# Editing a Nanobody Against a STAS Domain Protein

The target is a STAS domain protein from Methanoregulaceae, and the binder is a nanobody. Residues are numbered sequentially along each chain.

Target sequence: MELQCENRGEIRVVRVSGRIDSSNADEFSRDIRRVITGGSRQLLLDFAGVPYINSAGLRAVLVAAKSLKMPGDRCVICGLSPEVKEIFELAGFMNILRTYPSVDDAITHW

Starting nanobody: EVQLVESGGGLVQAGGSLRLSCVASGITVDNAFMAWYRQPPGNERDWVATILGGDIYYADSVKGRFTVSRDNAKNTLYLQMNSLEPEDTATYYCWDAESDIWGQGTLVTVSS

Predicted starting complex, target first:
């Protein structure tokens, strides 16, 4: 699992690649927290490269999103494959987090 | 190995209250990632609430009326349902994210 970061204006786009499971969920959480403590308060997590996520990964996503709790802070998800989207739906995450089909959609509706 | 058993459903008049229990075995409810769902008759399963560690999230339709809690000593997750409406009529399920196990459900019927 790897993260690649870029900026689109004030939005920090974090491209996530690979599986997120119990073996790397803590690493994922630490890496996202590092991006946030580095000053990024407008965060877009791009999951287009994520073929699989389990409950440990979902926990890590929610922990990261919660750390952005100041007015004006934002954590948005995009690029969910049908399989990963189904897991997000099952966990209630489609009601807890904002999601968009793609990076461009998310930025357009930011 | 992982089992979730819901109970506490029944017939109640609109405006009334019920408390549902989800007794877990094979997992602990402490710091768990669990959810309540409901399936109205003839409809799809709807998300009600999620508990993850110390944080609890509710569907807009139940916010302010339903409360999730847990009792670690009894290894039980609760759903306190107040100000019940006929639209709350459904079979209620608990779900554990880690094991992906569902309970068999408990029926709640709210009469007008």
């Amino acid at each position: 699992m790897e993260l690649q970061c870029e900026n689109r204006g004030e939005i920090r786009v974090v491209r996530v690649s690979g599986r997120i499971d119990s073996s790397n969920a803590d690493e994922f959480s630490r890496d996202i927290r590092r991006v946030i403590t580095g000053g990024s308060r407008q965060l877009l997590l791009d999951f287009a490269g994520v073929p699989y996520i389990n409950s440990a990964g979902l926990r890590a996503v929610l922990v990261a999103a919660k750390s952005l709790k100041m007015p004006g802070d934002r954590c948005v998800i995009c690029g969910l494959s049908p399989e990963v989207k189904e897991i997000f739906e099952l966990a209630g995450f489609m009601n807890i987090l904002r999601t968009y089909p793609s990076v461009d959609d998310a930025i357009t509706h930011w | 190995e992982v089992q979730l058993v819901e109970s506490g459903g029944g017939l109640v008049q609109a405006g009334g209250s019920l408390r549902l229990s989800c007794v877990a075995s094979g997992i602990t409810v402490d710091n768990a990632f669990m959810a309540w769902y409901r399936q109205p008759p003839g409809n799809e399963r709807d998300w009600v609430a999620t508990i993850l560690g110390g944080d609890i999230y509710y569907a807009d339709s139940v916010k302010g009326r339903f409360t999730v809690s847990r009792d670690n000593a009894k290894n039980t997750l609760y759903l306190q349902m107040n100000s019940l409406e006929p639209e709350d009529t459904a079979t209620y399920y608990c779900w554990d994210a880690e094991s992906d196990i569902w309970g068999q459900g408990t029926l709640v019927t709210v009469s007008s």

Every structure and every binding outcome described here was computed by a model; none was measured in a laboratory.

## 1. D55L

The first substitution is in CDR2, the second of the nanobody's three binding loops. Asp55 lies against the target's Lys66 and forms a salt bridge with it. D55L replaces that negative charge with a greasy side chain of similar size.

The design is predicted to weaken binding, so the starting nanobody remains the running best. The model gives no trustworthy placement for Leu55, so its new contacts are unknown. The likely reason is the lost charge: leucine cannot pair with a lysine.

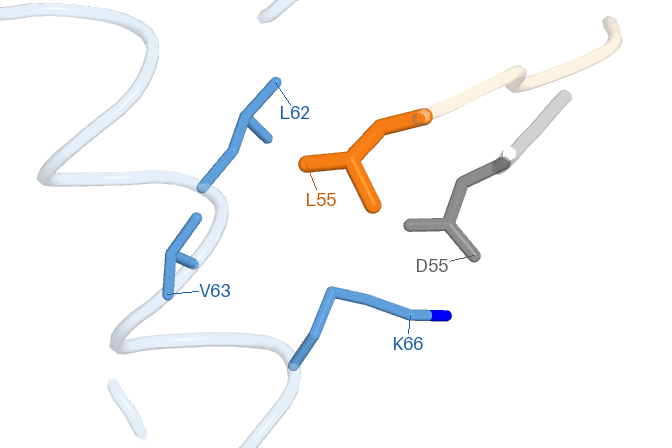
D55L in close-up, with the old side chain in gray, the new one in orange and the target's Leu62, Val63 and Lys66 in blue. In every panel, a dashed line is a polar contact in that particular model; only those that persist from model to model count as bonds in the text.

## 2. F33V

Phe33 sits in CDR1, where its aromatic ring rests against the target's Leu58, Ala91 and Phe93. F33V keeps the position greasy but swaps the ring for a much smaller branched side chain.

Here too the model expects weaker binding, and the substitution is dropped. Val33 is not placed with any confidence, so the contacts cannot show what replaces the ring. Size offers a plausible explanation: valine is probably too small to cover the same greasy patch.

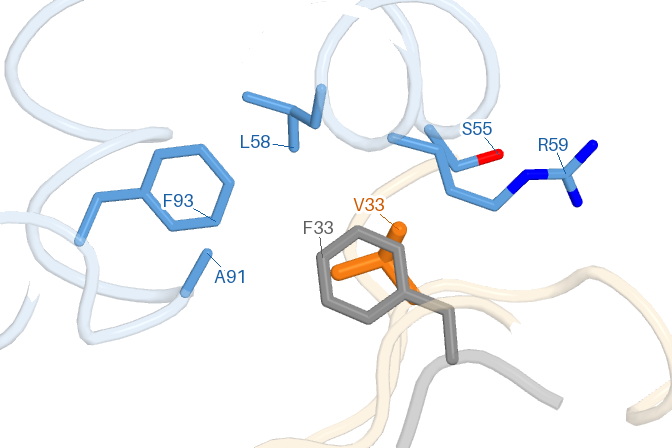
F33V in close-up, with the target's Ser55, Leu58, Arg59, Ala91 and Phe93.

## 3. N31R/F33R

This design changes two CDR1 residues at once. Asn31 hydrogen-bonds to the target's Arg59 through its own backbone, while Phe33 fills the greasy patch described above. N31R/F33R puts a long, positively charged side chain at both positions.

The pair is predicted to weaken binding by a large margin, and the running best does not change. Neither arginine has a reliable modelled position. The probable problem is charge, since both arginines arrive close to the target's own Arg59 and one of them replaces a greasy ring. The design cannot say how the loss divides between the two.

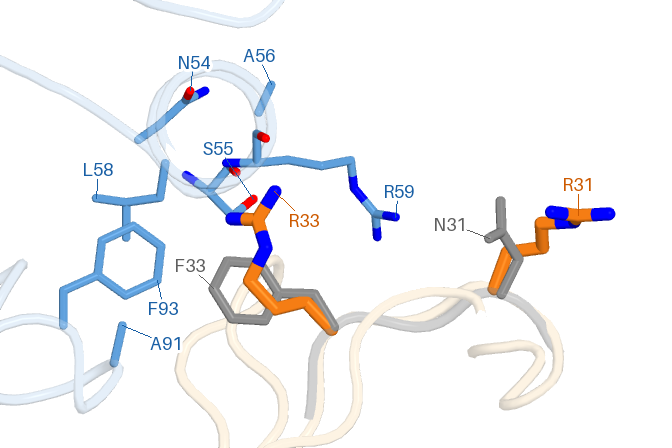
N31R/F33R laid onto the earlier design's pose, with the target's Asn54, Ser55, Ala56, Leu58, Arg59, Ala91 and Phe93.

## 4. A97S

Ala97 is in CDR3 and makes only slight contact with the target's Ser55. A97S is a gentle change that adds a single hydroxyl group to a very small side chain.

Small as it is, the substitution is predicted to weaken binding, and alanine stays. The model does not settle on a position for Ser97. With so little contact before and none that can be trusted after, the interface does not explain the result.

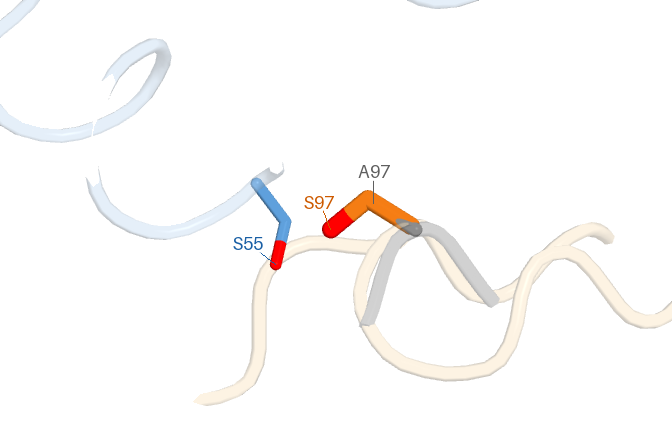
A97S in close-up, with the target's Ser55.

## 5. G53E/E98T

Two loops change together here. Gly53, in CDR2, has no side chain and only grazes the target's Arg59. Glu98, in CDR3, has a similarly light contact with the target's Ser55. G53E introduces a negative charge, and E98T removes one.

This design is predicted to strengthen binding. It becomes the running best, and both substitutions are carried forward. Glu53 now lies against the target's Arg59 and Val63 and forms a salt bridge with Arg59, while its backbone hydrogen-bonds to Lys66. Thr98 touches Ser55 as lightly as glutamate did, and the neighboring Leu52 gains contact with the target's Phe93. A negative charge facing a positive one is the likely benefit, but the pair alone does not prove which substitution matters.

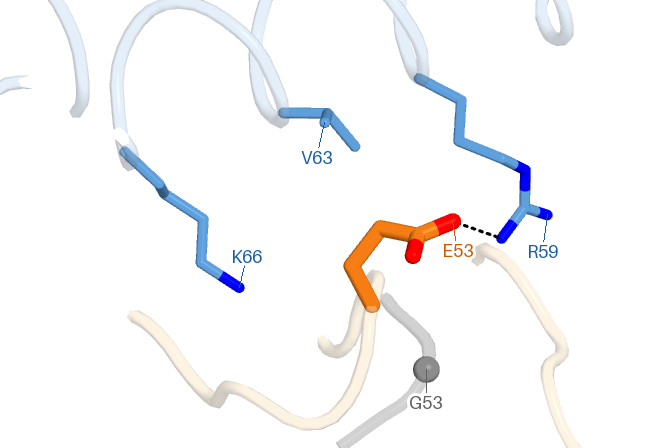
G53E in close-up, with the target's Arg59, Val63 and Lys66.

## 6. E53G

This design takes the running best and reverses only one of its two new substitutions. E53G removes the side chain that pairs with the target's Arg59 and lies against Val63, and leaves Thr98 in place.

Binding is predicted to weaken, so Glu53 stays. Gly53 is back to grazing Arg59, with the salt bridge and the backbone hydrogen bond to Lys66 both gone. Because nothing else changed, this design ties at least part of the previous gain to the glutamate, and the lost charge pairing is the simplest explanation.

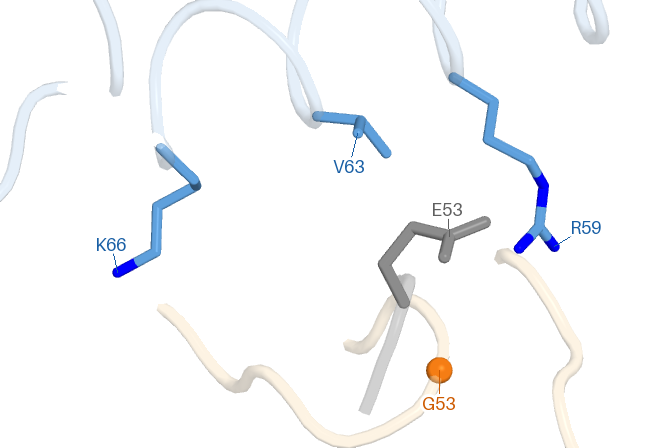
E53G in close-up, with the target's Arg59, Val63 and Lys66.

## 7. T50F/W95G

Thr50, in CDR2, uses its side chain to hydrogen-bond to the backbone of the target's Ala91. Trp95, in CDR3, spreads its large ring system over Leu90 and Ala91. T50F trades a small polar side chain for a bulky greasy one, while W95G removes a side chain altogether.

The model predicts a large loss of binding, and neither substitution is kept. It offers no dependable position for either new residue. Phenylalanine cannot make threonine's hydrogen bond and glycine cannot replace tryptophan's greasy surface, so both changes plausibly hurt, but their shares cannot be separated.

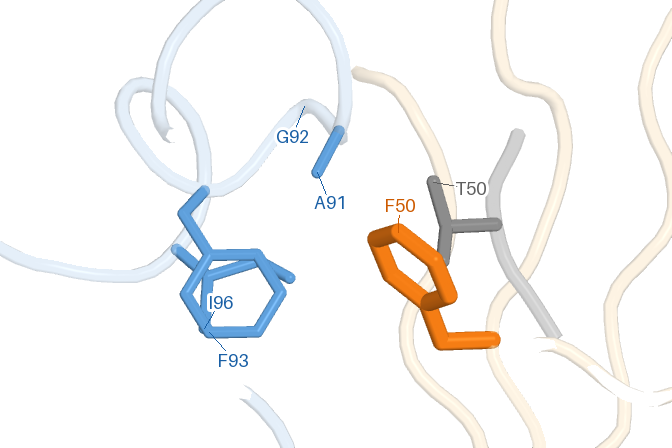
T50F in close-up, with the target's Ala91, Gly92, Phe93 and Ile96.

## 8. E53G/A97G

E53G returns, again removing the salt bridge to the target's Arg59. This time it comes with A97G in CDR3, which strips the last carbon from a side chain that only brushes the target's Ser55.

Together they are predicted to weaken binding severely, and the running best stands. Neither glycine is placed confidently. E53G alone gave a smaller loss against the same running best, so A97G seems to add to the damage. Glycine makes a loop more flexible, which may be part of the reason, though the contacts cannot confirm it.

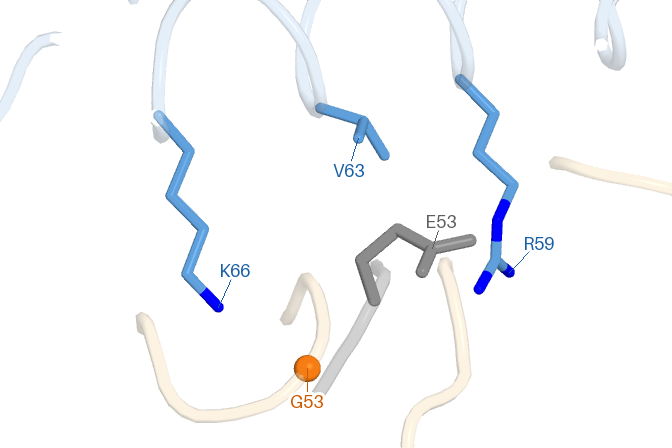
E53G in close-up, from the design that also carries A97G, with the target's Arg59, Val63 and Lys66.

## 9. L52R/Y57H

Both changes are in CDR2. Leu52 lies against the target's Arg59, Leu62 and Phe93, and Tyr57 rests on Leu62 and Ile96. L52R brings in a long positive charge, and Y57H exchanges one ring for a smaller, more polar one.

A large drop in binding is predicted, and both original residues are retained. The model commits to no position for Arg52 or His57. A positive charge near the target's Arg59 is a likely source of trouble, but the histidine may contribute as well.

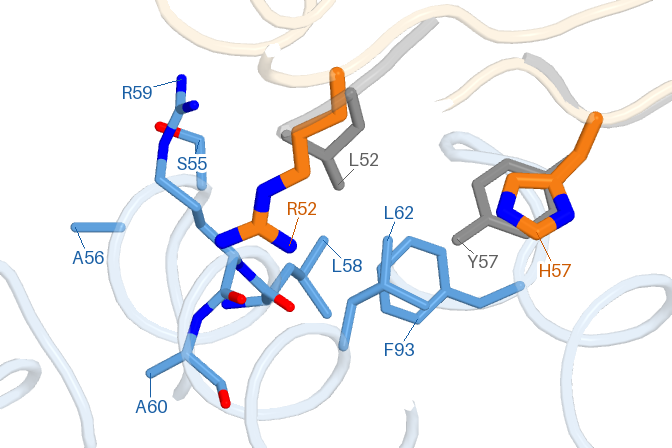
L52R/Y57H laid onto the earlier design's pose, with the target's Ser55, Ala56, Leu58, Arg59, Ala60, Leu62 and Phe93.

## 10. F33Y/E53G

In the running best, Phe33 touches the target's Ser55 as well as Leu58, Ala91 and Phe93. F33Y keeps the aromatic ring and adds a hydroxyl group. E53G once more removes the glutamate that pairs with Arg59.

The combination is expected to bind far more weakly, and it is not adopted. No reliable contacts are available for Tyr33 or Gly53. The loss exceeds the one seen for E53G alone, which points to a cost from tyrosine too, perhaps because its polar hydroxyl suits a greasy patch poorly.

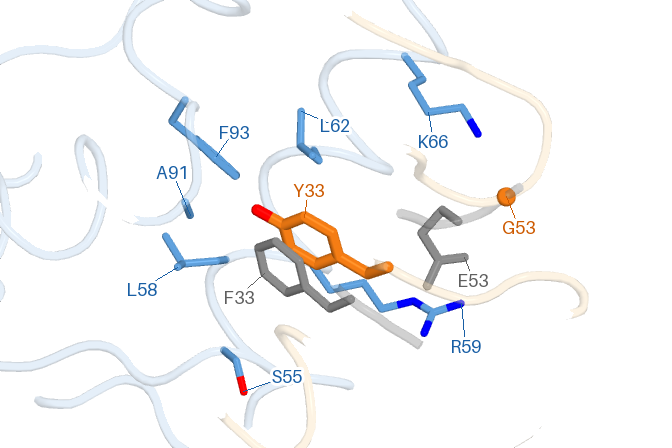
F33Y/E53G in close-up, with the target's Ser55, Leu58, Arg59, Leu62, Lys66, Ala91 and Phe93.

## 11. E53G/T98M

Here E53G is paired with T98M in CDR3. Thr98 has only a light contact with the target's Ser55, and methionine is longer, greasier and more flexible.

The predicted result is a large weakening, so Glu53 and Thr98 both remain. The model is unsure where either new residue goes. Losing the glutamate's charge accounts for some of this, as the single substitution showed. The extra loss suggests that methionine does not help, but the contacts do not reveal why.

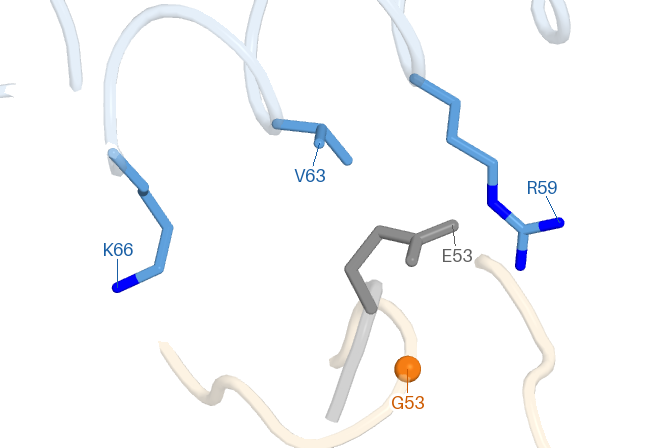
E53G in close-up, from the design that also carries T98M, with the target's Arg59, Val63 and Lys66.

## 12. F33Y

Now the tyrosine is tried alone. F33Y leaves Glu53 in place and adds only a hydroxyl group to the ring that rests against the target's Ser55, Leu58, Ala91 and Phe93.

Even so, binding is predicted to weaken greatly, and Phe33 is kept. The model again finds no dependable position for Tyr33. With nothing else altered, the loss belongs to this substitution, and the likely culprit is a polar group brought into mostly greasy surroundings.

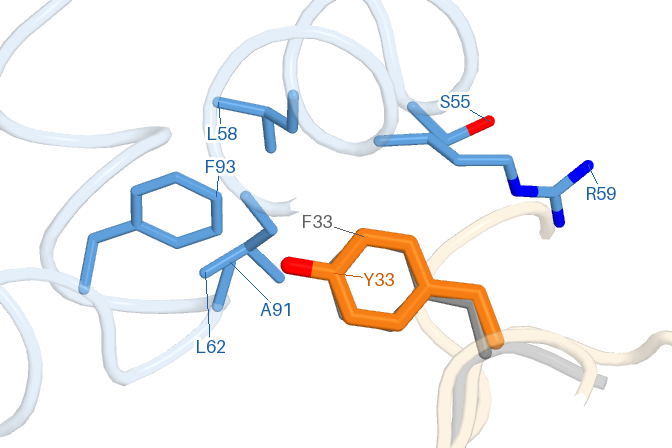
F33Y in close-up, with the target's Ser55, Leu58, Arg59, Leu62, Ala91 and Phe93.

## 13. Y57G/D100N

Tyr57, in CDR2, covers the target's Leu62 and Ile96. Asp100, in CDR3, makes slight contact with Leu90. Y57G deletes the aromatic side chain, and D100N neutralizes a negative charge with almost no change in size.

The model predicts much weaker binding, and neither substitution survives. It cannot place Gly57 or Asn100 with confidence. Losing tyrosine's broad greasy surface is the more obvious cost, but D100N was not tested alone and may share the blame.

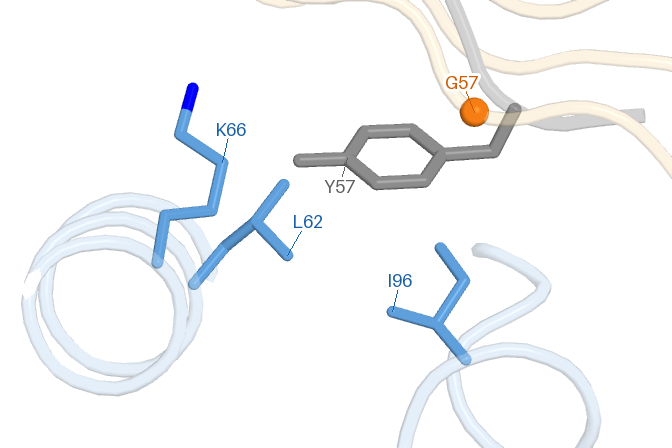
Y57G in close-up, with the target's Leu62, Lys66 and Ile96.

## 14. E53R

E53R reverses the charge at a key CDR2 position. Glu53 forms a salt bridge with the target's Arg59, lies against Val63 and hydrogen-bonds to Lys66 through its backbone. Arginine is also long, but positive.

Binding is predicted to fall sharply, and the glutamate stays. Arg53 has no well-defined modelled contacts. Charge gives a simple reading: arginine would face two positive target residues, Arg59 and Lys66. That fits with uncharged Gly53 costing less than Arg53 does.

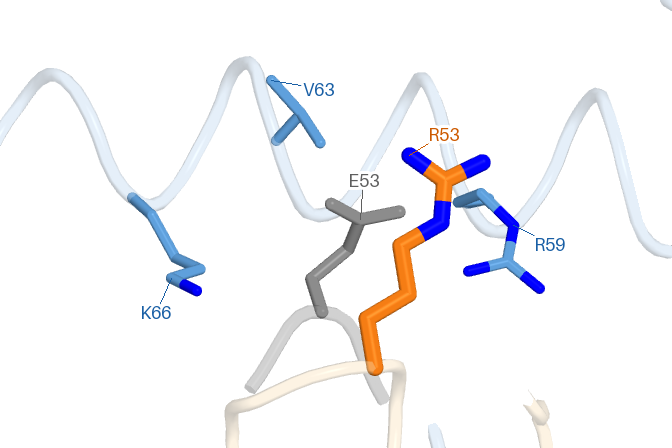
E53R laid onto the earlier design's pose, with the target's Arg59, Val63 and Lys66.

## 15. F33R

F33R tests arginine at this CDR1 position without the earlier change at Asn31. The ring being replaced rests against the target's Ser55, Leu58, Ala91 and Phe93.

A large loss of binding is predicted, and Phe33 holds its place. The modelled position of Arg33 cannot be trusted. Arginine here is harmful by itself, most likely because a charged side chain is a poor substitute for a greasy ring, and the target's Arg59 is close by.

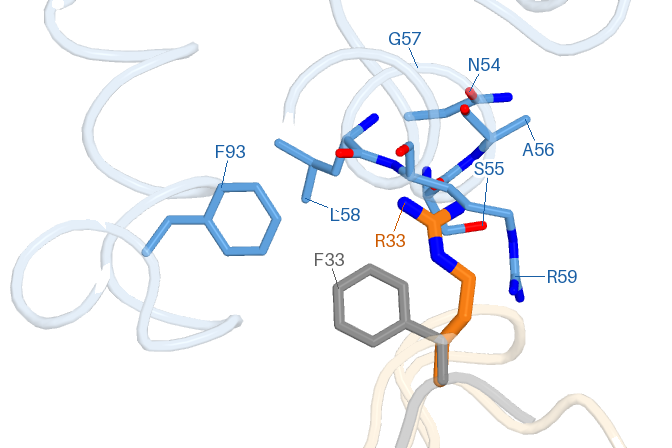
F33R laid onto the earlier design's pose, with the target's Asn54, Ser55, Ala56, Gly57, Leu58, Arg59 and Phe93.

## 16. L52W/Y57F

Two CDR2 residues change again. Leu52 touches the target's Arg59, Leu62 and Phe93, and Tyr57 covers Leu62 and Ile96. L52W installs a much larger aromatic side chain, while Y57F removes only tyrosine's hydroxyl group.

The design is predicted to weaken binding, and the running best is unchanged. This time the model does show contacts, but in a different pose. Trp52 lies against the target's Asn54, Ser55, Leu58 and Ile87, and its backbone hydrogen-bonds to Ser55. Phe57 moves onto Arg59, Leu62 and Phe93. Tryptophan's bulk may be what shifts the nanobody, though the two substitutions cannot be judged separately.

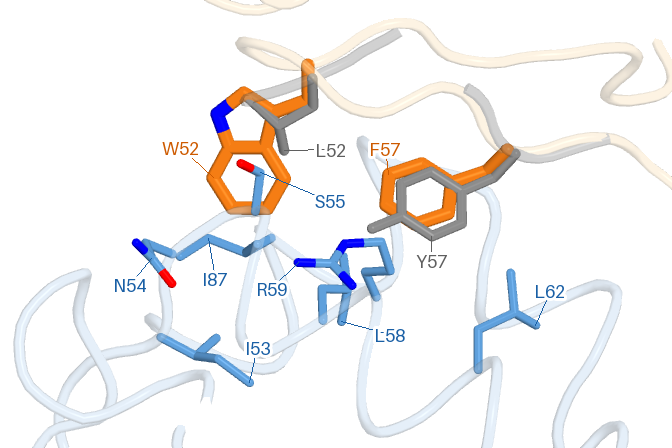
L52W/Y57F, with the old binder laid onto the new pose and the target's Ile53, Asn54, Ser55, Leu58, Arg59, Leu62 and Ile87.

## 17. T98E/D100Y

Both changes are in CDR3, at residues with only light contacts: Thr98 with the target's Ser55, and Asp100 with Leu90. T98E restores the glutamate of the starting nanobody, and D100Y replaces a small negative side chain with a large aromatic one.

The pair is predicted to strengthen binding. It becomes the running best, with both substitutions carried forward. The direct contacts remain slight: Glu98 still brushes Ser55, and Tyr100 now grazes Ile87. Elsewhere, Phe33 gains contact with the target's Arg59, while Glu53 no longer lies against that residue but keeps its salt bridge. These small shifts do not clearly explain the gain or show which substitution produces it.

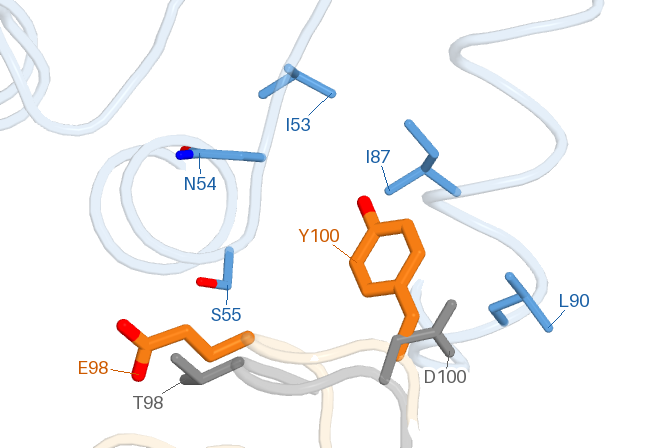
T98E/D100Y in close-up, with the target's Ile53, Asn54, Ser55, Ile87 and Leu90.

## 18. L52A

Leu52 lies against the target's Arg59, Leu62 and Phe93. L52A cuts this CDR2 side chain back to a single carbon, giving up most of that greasy contact.

Binding is nevertheless predicted to strengthen, and Ala52 joins the running best. The new residue makes only a faint contact with the target's Leu62, but the neighboring Glu53 again lies against Arg59. A smaller side chain may leave the glutamate more room, which would also fit the poor results for the larger tryptophan and arginine at this position.

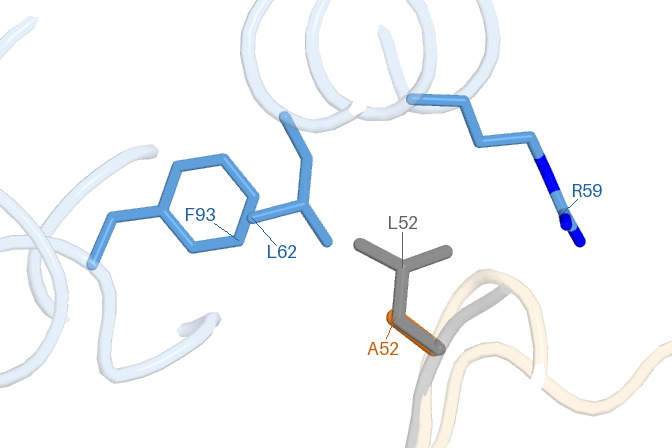
L52A in close-up, with the target's Arg59, Leu62 and Phe93.

## 19. E53G/D55L

This design removes both acidic residues from CDR2. Glu53 pairs with the target's Arg59, lies against Arg59, Leu62 and Val63, and hydrogen-bonds to Lys66 through its backbone. Asp55 forms a salt bridge with Lys66. E53G leaves no side chain, and D55L leaves a greasy one.

Binding is predicted to weaken by a large margin, so both acids stay. Leu55 does find contacts, against the target's Leu62, Val63 and Lys66, and Phe33 also reaches Leu62. Gly53 merely grazes Arg59. The added greasy contact apparently does not make up for two lost salt bridges, though the design cannot weigh them individually.

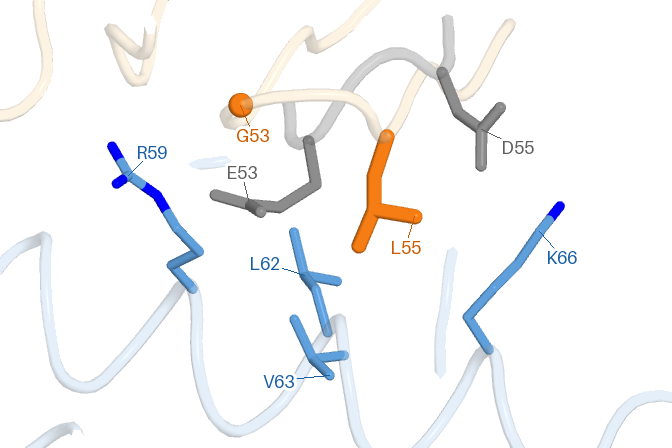
E53G/D55L in close-up, with the target's Arg59, Leu62, Val63 and Lys66.

## The final design

The overall best is the design that took up L52A. Compared with the starting nanobody it carries L52A, G53E and D100Y, with position 98 back to its original glutamate. It is predicted to bind far more strongly than the start, and its interface is modelled with moderate confidence.

Final nanobody: EVQLVESGGGLVQAGGSLRLSCVASGITVDNAFMAWYRQPPGNERDWVATIAEGDIYYADSVKGRFTVSRDNAKNTLYLQMNSLEPEDTATYYCWDAESYIWGQGTLVTVSS

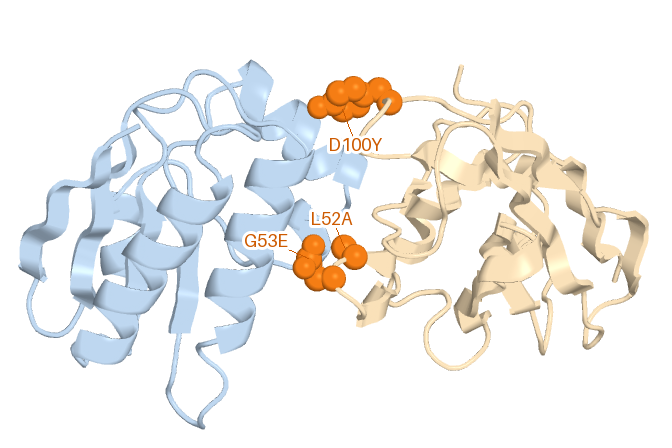
The whole final complex, with the target in pale blue, the nanobody in pale orange and the side chains that differ from the start shown as orange spheres.

## What this target wants from a binder

The predictions favor acidic side chains in CDR2 facing the target's Arg59 and Lys66. At position 53, glutamate is preferred over glycine and, more strongly, over arginine, each tested alone. At position 55, aspartate is preferred over leucine. Extra positive charge in this area is best avoided.

Position 33 calls for phenylalanine, set against the target's Leu58, Ala91 and Phe93. Valine, tyrosine and arginine each weaken predicted binding on their own, so the site appears to want a full-sized ring with no polar or charged group.

Next to Glu53, position 52 favors a small side chain. Alanine improves on leucine, while tryptophan and arginine fail, though only alongside changes at position 57. Tyr57 itself looks worth keeping for its cover of Leu62 and Ile96, but it was never tested alone.

Other advice is less certain. Thr50 and Trp95 make sensible contacts with the target's Ala91, and Trp95 also covers Leu90, but they were changed only together. Asn31 bonds to Arg59 through its backbone, and its one replacement came with a harmful change at 33. Tyr37 and Trp47 contribute framework contacts that were never tested.

In CDR3, alanine at 97 is favored over serine, and probably over glycine. Tyrosine at 100 arrived in an improved design together with glutamate at 98, so its own value is unproven. Position 98 itself remains open, since glutamate and threonine each appeared in a paired design that improved.